User: How can an antibody grip a surface where water-loving carboxylates lie among greasy side chains? That is the problem at this site on a DUF2004 domain-containing protein from Neisseriaceae.

Target: MSVQHSYFQTLSTDGFDGDIDVCWEQELHVGGNSPRVALWAGSDADLTAATLDAFAAFLARLNEADQAARAAIAAYLVGDGEYISLHAEEIEDAAYPQEPAAFAQAMQLTNIGLWASNPNGGDGEAEPIVMDYNIDPERSDQILAVKIDLGGKIIGIDWES

Starting Fv: VH: EVQLVESGGGLVQPGGSLRLSCAASGFNLLFYRMHWVRQAPGQGLEWVAYIKPYLGKTSYADSVKGRFTISADTSKNTAYLQMNSLRAEDTAVYYCARDGDYDSSGKPLTFIAYWGQGTLVTVSS VL: DIQMTQSPSSLSASVGDRVTITCRASQSIRNALAWYQQKPGKAPKLLIYSASSLQSGVPSRFSGSRSGTDFTLTISSLQPEDFATYYCQQHGILISPRTFGQGTKVEIK

A model of the two together, with the target as the first chain:
């Protein structure tokens, strides 16, 4: 079976056998970065019109979402500067900004996850939209993941690896 | 109740091939870095490879590059190590392992926190 | 790659002794060092992570500390079940191998 949507066109989870996998992806351009955007789903039933419309609305305002995410990162870094100090110490000759707002602006947006299916199952809080930022993707595996709900509200930032 | 169970070890001739499996339970393998670590008889621990399935990233020790391939099948929640062109010095117990979750301040734990029981690979003529 | 130099390679001590094992990193890794215990025929067991954090279920006689690139595992009062080989491992943020020290065998007399 397949699901039709005006923005994503034809989507299908055929052959996923209940596993969550990528059913749509593109490289988009935002704020000088070219993140890979991927839509994750485990079944066609999770690809509801309401969810897909919310993802399309988020992508339609991606420049604004990026600015809001970097502002949230800056606030996170004011409260906890360890991500900055860790990279300054462990990566020799790094010339990253030290001030949180400048650092957040220098971070690279590498990935955006659109989660139609909840990878934590039905019991965990859904984090349907995730923007992954890294100060130096070629040398660091440390990500600040900005978690966003279907209404476009930032619900948290997680330091991931 | 993270559990890792290795299988597929055995006796193989030099130049031969063998595929190790690591069945994972208690977590979604898609989101965790999975490692293989080996230990030759009477020797120390040697890291072999990792995969982060979500990002599709892999890394290998120089001693195995071009001969070993790490992979994952998320539908079976299982990681694999395909070992080709085996040599006598590849004789070891092979452990499957996983990184930690997060510390109390919310930072990712990049050390190996969970280990399987190991599976013995013997390469001899 | 970051090299981990662990010392001593072996030691003998009596029950009740204070035992100290050291590990030196070839460059700064901040607190990104773990200590493992391995008994014969068994998988390694995590003791200490992030230089000084005690893993759940590990006895409080084990502790870790850092001074610059020098890291120390201390067993405050050696017990018979502490006979094992101990390994340090660096776990820094660079996209690089997770390097182990060569190990320290602790023998109880």
């Amino acid at each position: 079976m397949s699901v039709q949507h005006s923005y994503f066109q034809t989507l299908s989870t055929d052959g996923f056998d209940g596993d969550i996998d990528v059913c749509w992806e593109q490289e988009l351009h935002v704020g000088g970065n070219s993140p890979r955007v991927a839509l994750w789903a485990g079944s066609d039933a999770d690809l509801t019109a309401a969810t897909l419309d919310a993802f399309a609305a988020f992508l339609a305002r991606l420049n604004e979402a990026d600015q809001a995410a970097r502002a949230a990162i800056a606030a996170y870094l004011v409260g906890d500067g360890e991500y900055i100090s860790l990279h300054a110490e462990e990566i020799e000759d790094a010339a990253y900004p030290q001030e949180p707002a400048a650092f957040a602006q220098a971070m690279q947006l590498t990935n955006i996850g659109l989660w139609a299916s909840n990878p934590n199952g039905g019991d965990g809080e859904a984090e349907p939209i995730v923007m992954d930022y890294n100060i130096d993707p070629e040398r660091s595996d440390q990500i600040l993941a900005v978690k966003i709900d279907l209404g476009g509200k930032i619900i948290g930032i997680d330091w991931e690896s | 109740e993270v559990q890792l169970v290795e299988s597929g070890g055995g006796l193989v001739q030099p130049g031969g091939s063998l595929r190790l499996s690591c069945a994972a339970s208690g977590f979604n393998l898609l989101f965790y870095r999975m490692h293989w670590v080996r230990q030759a008889p009477g020797q120390g621990l040697e890291w072999v490879a990792y995969i982060k399935p979500y990002l599709g990233k892999t890394s290998y020790a120089d001693s195995v590059k071009g001969r070993f391939t790490i992979s994952a099948d998320t539908s079976k929640n299982t990681a694999y190590l395909q070992m080709n062109s085996l040599r006598a010095e590849d004789t070891a117990v092979y452990y499957c392992a996983r990184d930690g979750d997060y510390d109390s301040s919310g930072k990712p734990l990049t050390f190996i926190a969970y280990w399987g029981q190991g599976t013995l690979v013997t390469v001899s003529s | 790659d970051i090299q981990m130099t662990q010392s001593p390679s072996s030691l003998s001590a009596s029950v009740g002794d204070r035992v100290t094992i050291t590990c030196r990193a070839s460059q700064s890794i901040r607190n990104a060092l773990a200590w493992y215990q391995q008994k014969p025929g068994k998988a390694p067991k995590l003791l200490i992570y992030s230089a000084s954090s005690l893993q759940s279920g590990v006895p409080s006689r084990f502790s870790g500390s850092r001074s610059g690139t020098d890291f120390t595992l201390t067993i405050s009062s050696l017990q018979p079940e502490d006979f094992a080989t101990y390994y340090c491992q660096q776990h820094g943020i660079l996209i690089s191998p997770r390097t182990f020290g060569q190990g320290t065998k602790v023998e109880i007399k």

Model: Every structure and binding outcome here is computed, not measured. HC and LC mark the binder's heavy and light chains, each numbered sequentially.

User: LC Arg30 touches target Leu86 and Glu90 and forms a salt bridge with Glu89. Is LC R30K a predicted gain-of-affinity substitution?

Model: No, predicted affinity is about the same. Lysine loses the Leu86 and Glu90 contacts but keeps the bridge, which may suffice. The starting design stays.

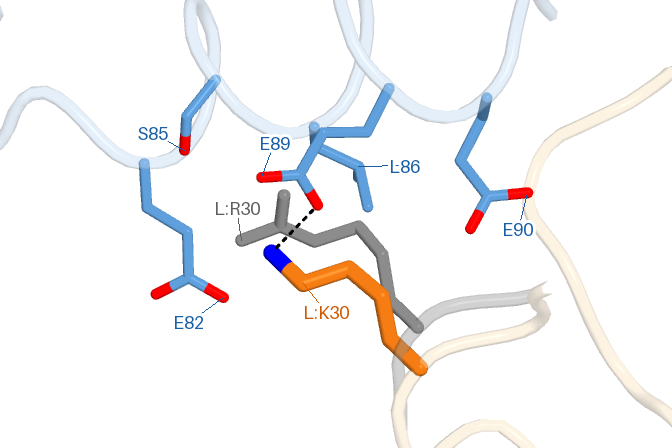
LC R30K near target Leu86, Glu89 and Glu90, with the old side chain gray, the new one orange and target residues blue. Only one of the repeated predictions is pictured each time, with dashes for its possible hydrogen bonds; the description keeps to bonds found in a majority of the models.

User: HC Phe31 rests on target Trp115 and Pro119. If HC F31W and LC R30D were made together, would modelled binding suffer?

Model: Yes, modelled binding suffers. The tryptophan keeps only Trp115, and the aspartate sits near Glu89. Repulsion is plausible, but neither substitution is tested alone.

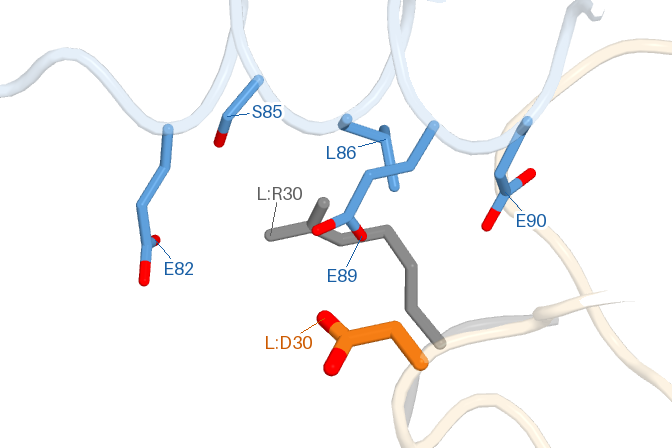
LC R30D beside target Leu86, Glu89 and Glu90.

User: HC Tyr54 lies against target Trp40 and Trp115. Is HC Y54P expected to increase affinity?

Model: No, a decrease is expected. Proline reaches only Trp40, and HC Phe31 also loses Trp115. Uncovering that tryptophan probably costs useful packing.

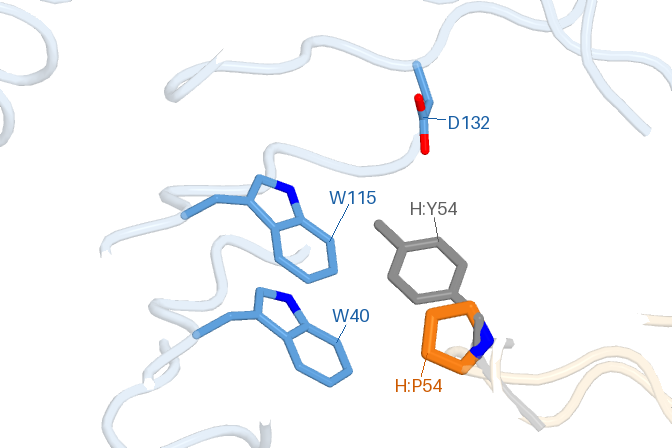
HC Y54P with target Trp40, Trp115 and Asp132.

User: I'm considering ordering HC Y54R, which replaces that same tyrosine. Is predicted binding better or worse?

Model: Better; predicted binding improves. Arginine keeps Trp115 and adds salt bridges to target Asp132 and Glu160. Its long, charged side chain seems to suit an aromatic ring bordered by acids. This becomes the best design so far.

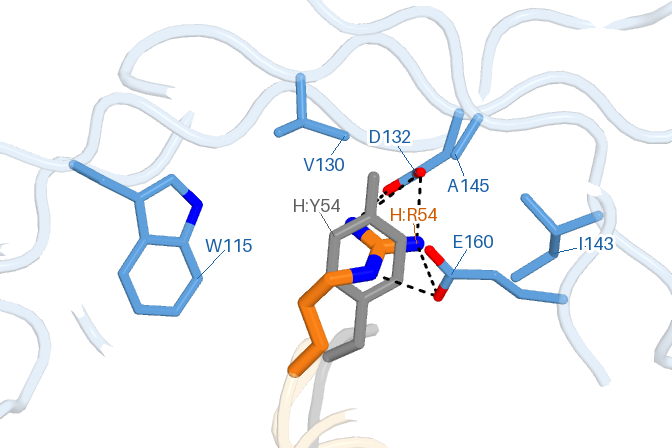
HC Y54R among target Trp115, Asp132 and Glu160, with the old binder overlaid on the new pose.

User: HC Gly106 only grazes target Trp159. Is HC G106A a gain-of-affinity substitution in the model?

Model: No, modelled affinity is essentially unchanged. Alanine finds no lasting contact, so its methyl apparently adds little. Glycine stays.

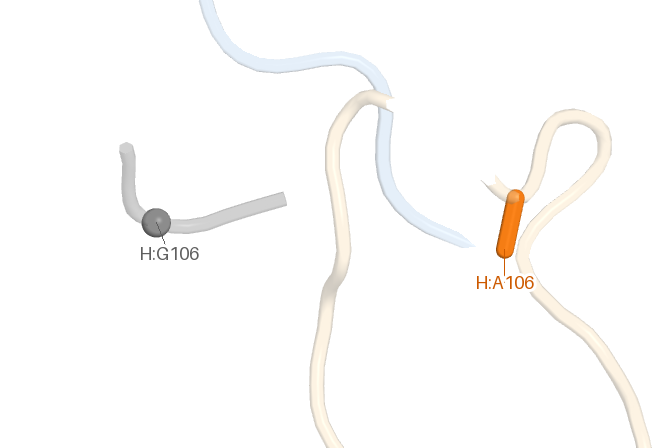
HC G106A, with the old binder overlaid on the new pose and no target residue close enough to draw.

User: HC Leu30 now brushes target Pro119, while HC Arg54 holds Trp115, Asp132 and Glu160. Would predicted binding suffer with HC L30M plus R54Y?

Model: Yes, it is predicted to suffer. Both new residues touch Trp40, and tyrosine hydrogen-bonds to Asp132, but both salt bridges disappear. That fits the earlier preference for arginine, though methionine's share is unknown.

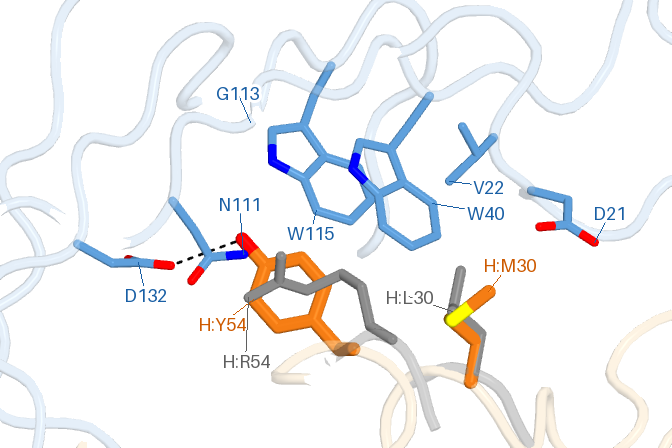
HC R54Y and L30M near target Trp40, Trp115 and Asp132, with the old binder overlaid on the new pose.

User: HC Arg33 pairs with target Asp141 and hydrogen-bonds to Ser161; LC Gly92 skims Glu90. Are HC R33G and LC G92Q together expected to increase affinity?

Model: No, a decrease is expected. Glutamine hydrogen-bonds to Glu90's backbone, while the new glycine holds nothing. The lost salt bridge is a likely cause, although the substitutions aren't separated.

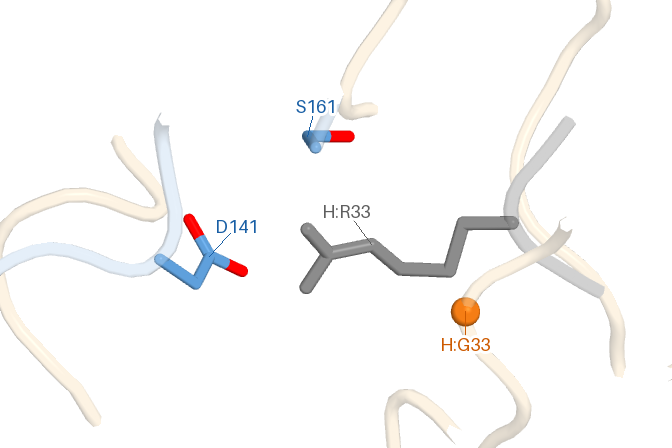
HC R33G with target Asp141 and Ser161.

User: HC Phe31 now only grazes target Asn120. Should I expect HC F31H to bind better or worse than the best design so far?

Model: Neither; predicted binding is about the same. Histidine just reaches target Glu127, so both rings seem peripheral in this pose. Phenylalanine stays.

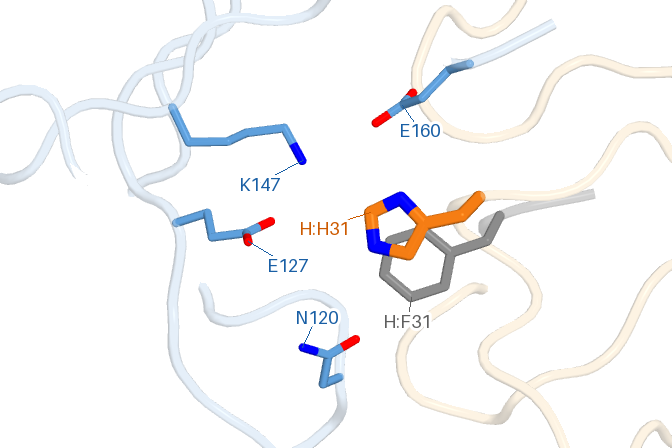
HC F31H near target Asn120 and Glu127.

User: HC Leu55 touches target Asn111 and Ile143. LC Ile95 lies along target Glu138 to Asp141, sharing a backbone hydrogen bond with Arg139. Does HC L55F plus LC I95F give a predicted affinity gain?

Model: No, predicted affinity falls sharply. HC Phe55 meets Asp132 and Ile143, but LC Phe95 loses the whole loop, and LC Ile93 loses its backbone bond to Asp141. The rings may be too bulky, though neither can be blamed individually.

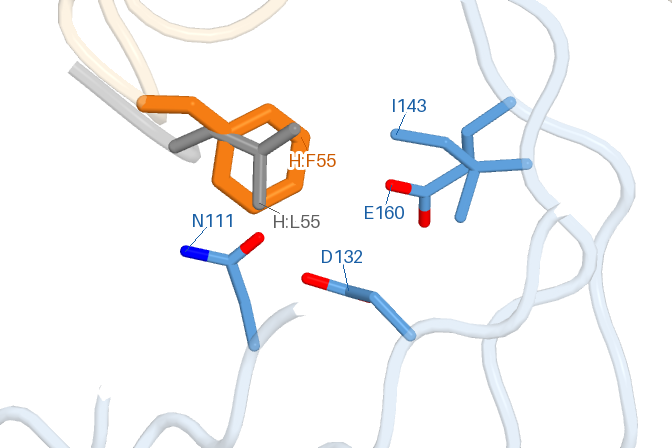
HC L55F among target Asn111, Asp132, Ile143 and Glu160.

User: HC Tyr102 leans on target Glu160, and LC Arg30 now on Glu89 and Glu90. Would modelled binding suffer with HC Y102K and LC R30N?

Model: No, it actually improves in the model. Lysine hydrogen-bonds to target Trp159's backbone, and asparagine fits against Leu86, Glu89 and Glu90. Either could be responsible, but LC position 30 apparently needn't be positive. Both join the best design so far.

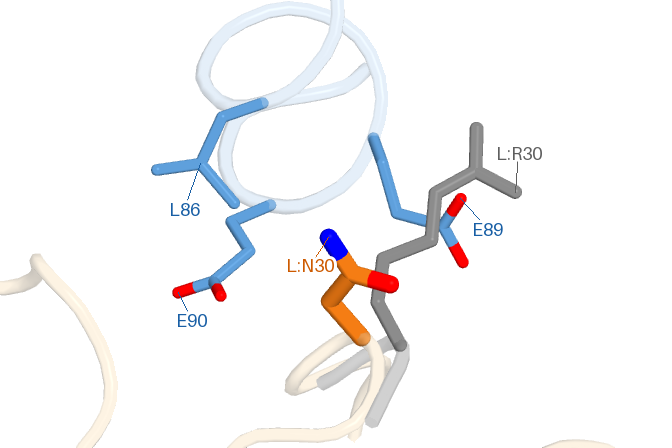
LC R30N against target Leu86, Glu89 and Glu90, with the old binder overlaid on the new pose.

User: HC Lys107 bridges to target Glu82 and lies against Trp159. Is HC K107V expected to increase affinity?

Model: No, a decrease is expected. Valine keeps Trp159 but loses Glu82, suggesting that this position needs reach and charge.

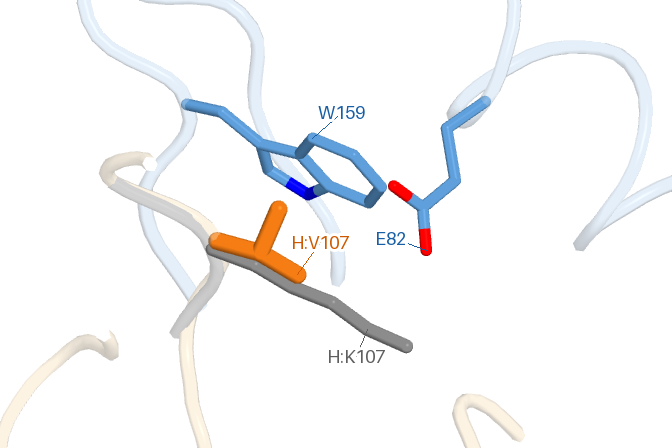
HC K107V with target Glu82 and Trp159.

User: HC Gly56 has no lasting target contact. If I order HC G56R, is predicted binding better or worse?

Model: Better; the prediction improves. Arginine settles on target Val22 and Trp40 and forms a salt bridge with Glu25. These additions apparently outweigh its proximity to target Arg36. This mutant is now the best design so far.

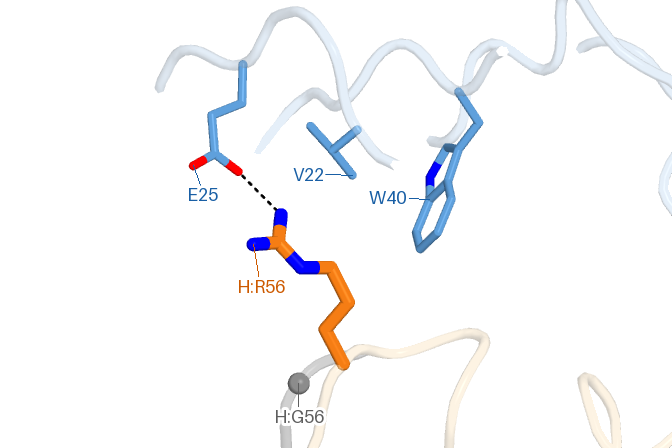
HC G56R with target Val22, Glu25 and Trp40.

User: HC Pro108 nestles against target Trp159, Glu160 and Ser161. Is HC P108Y a predicted gain-of-affinity substitution?

Model: No, it reduces predicted affinity. Tyrosine keeps only Trp159, and HC Arg56 slips off Trp40. Compact, rigid proline probably fits the target's chain end more closely.

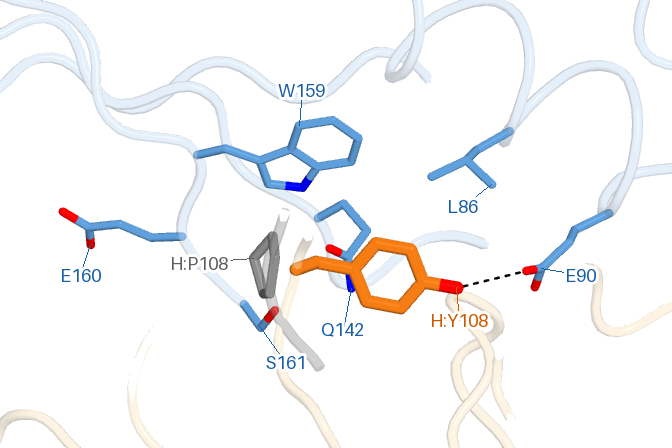
HC P108Y near target Trp159, Glu160 and Ser161.

User: LC Ser28 sits at the fringe of target Glu89 and Glu90. Would LC S28R hurt modelled binding?

Model: No, modelled binding holds steady. Arginine gains a salt bridge to target Glu92, so the contacts don't explain the flat result. Serine stays.

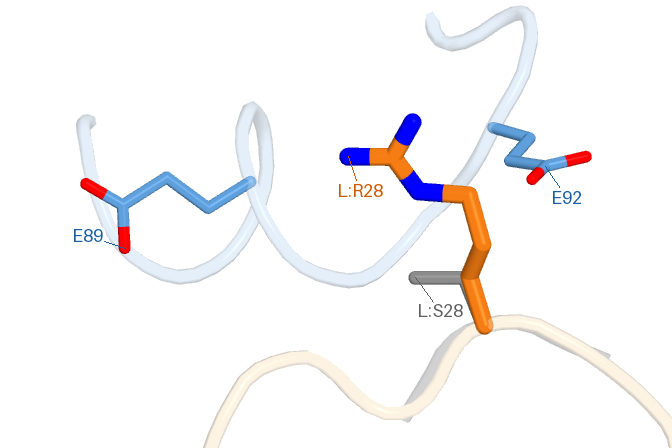
LC S28R near target Glu89 and Glu92.

User: HC Ser105 makes glancing contact with target Asp80 and Glu82. Are HC S105Y and LC S28N together expected to increase affinity?

Model: No, little change is expected. Tyrosine only brushes Asp80, and asparagine hydrogen-bonds to Glu89's backbone. Both positions may be too peripheral to matter, and neither substitution is kept.

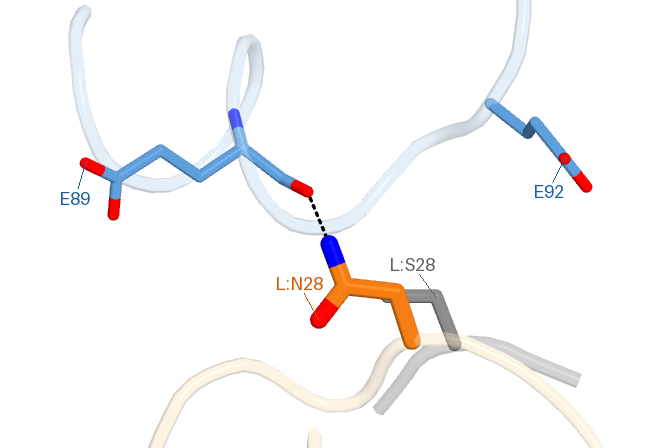
LC S28N near target Glu89 and Glu92.

User: Which design is best overall?

Model: The one carrying HC Y54R, G56R and Y102K with LC R30N. It is predicted to bind far better than the start, with a confidently modelled interface.

Final Fv: VH: EVQLVESGGGLVQPGGSLRLSCAASGFNLLFYRMHWVRQAPGQGLEWVAYIKPRLRKTSYADSVKGRFTISADTSKNTAYLQMNSLRAEDTAVYYCARDGDKDSSGKPLTFIAYWGQGTLVTVSS VL: DIQMTQSPSSLSASVGDRVTITCRASQSINNALAWYQQKPGKAPKLLIYSASSLQSGVPSRFSGSRSGTDFTLTISSLQPEDFATYYCQQHGILISPRTFGQGTKVEIK

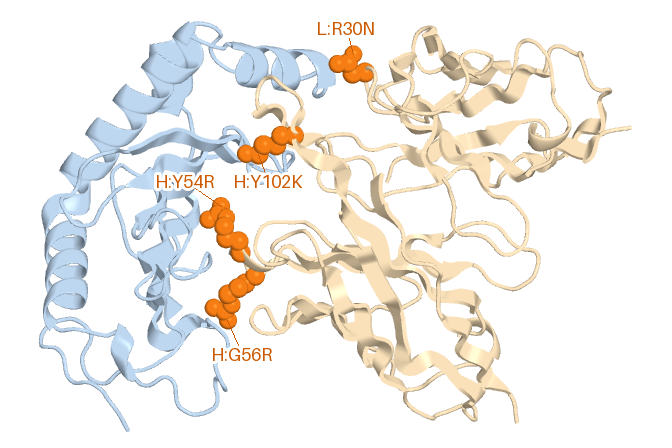
The whole final complex, with the target pale blue, the binder pale orange and side chains differing from the start as orange spheres.

User: What does this target want from a binder?

Model: The predictions favor long, positive side chains where a target acid adjoins a tryptophan: HC Arg54 at Trp115, Asp132 and Glu160; HC Arg56 at Trp40 and Glu25; and HC Lys107 at Trp159 and Glu82. They also favor compact HC Pro108 against the target's chain end.

With evidence only from paired substitutions, they support HC Arg33 opposite target Asp141, HC Lys102 together with LC Asn30, and aliphatic HC Leu55 and LC Ile95. The latter, with LC Ile93, holds the target's Arg139 to Gln142 loop through packing and backbone hydrogen bonds.

They argue against shortening those positive side chains, putting large rings in snug positions and, tentatively, placing an acid beside target Glu89. Extra polar contacts at the rim, even a salt bridge, bring no predicted gain.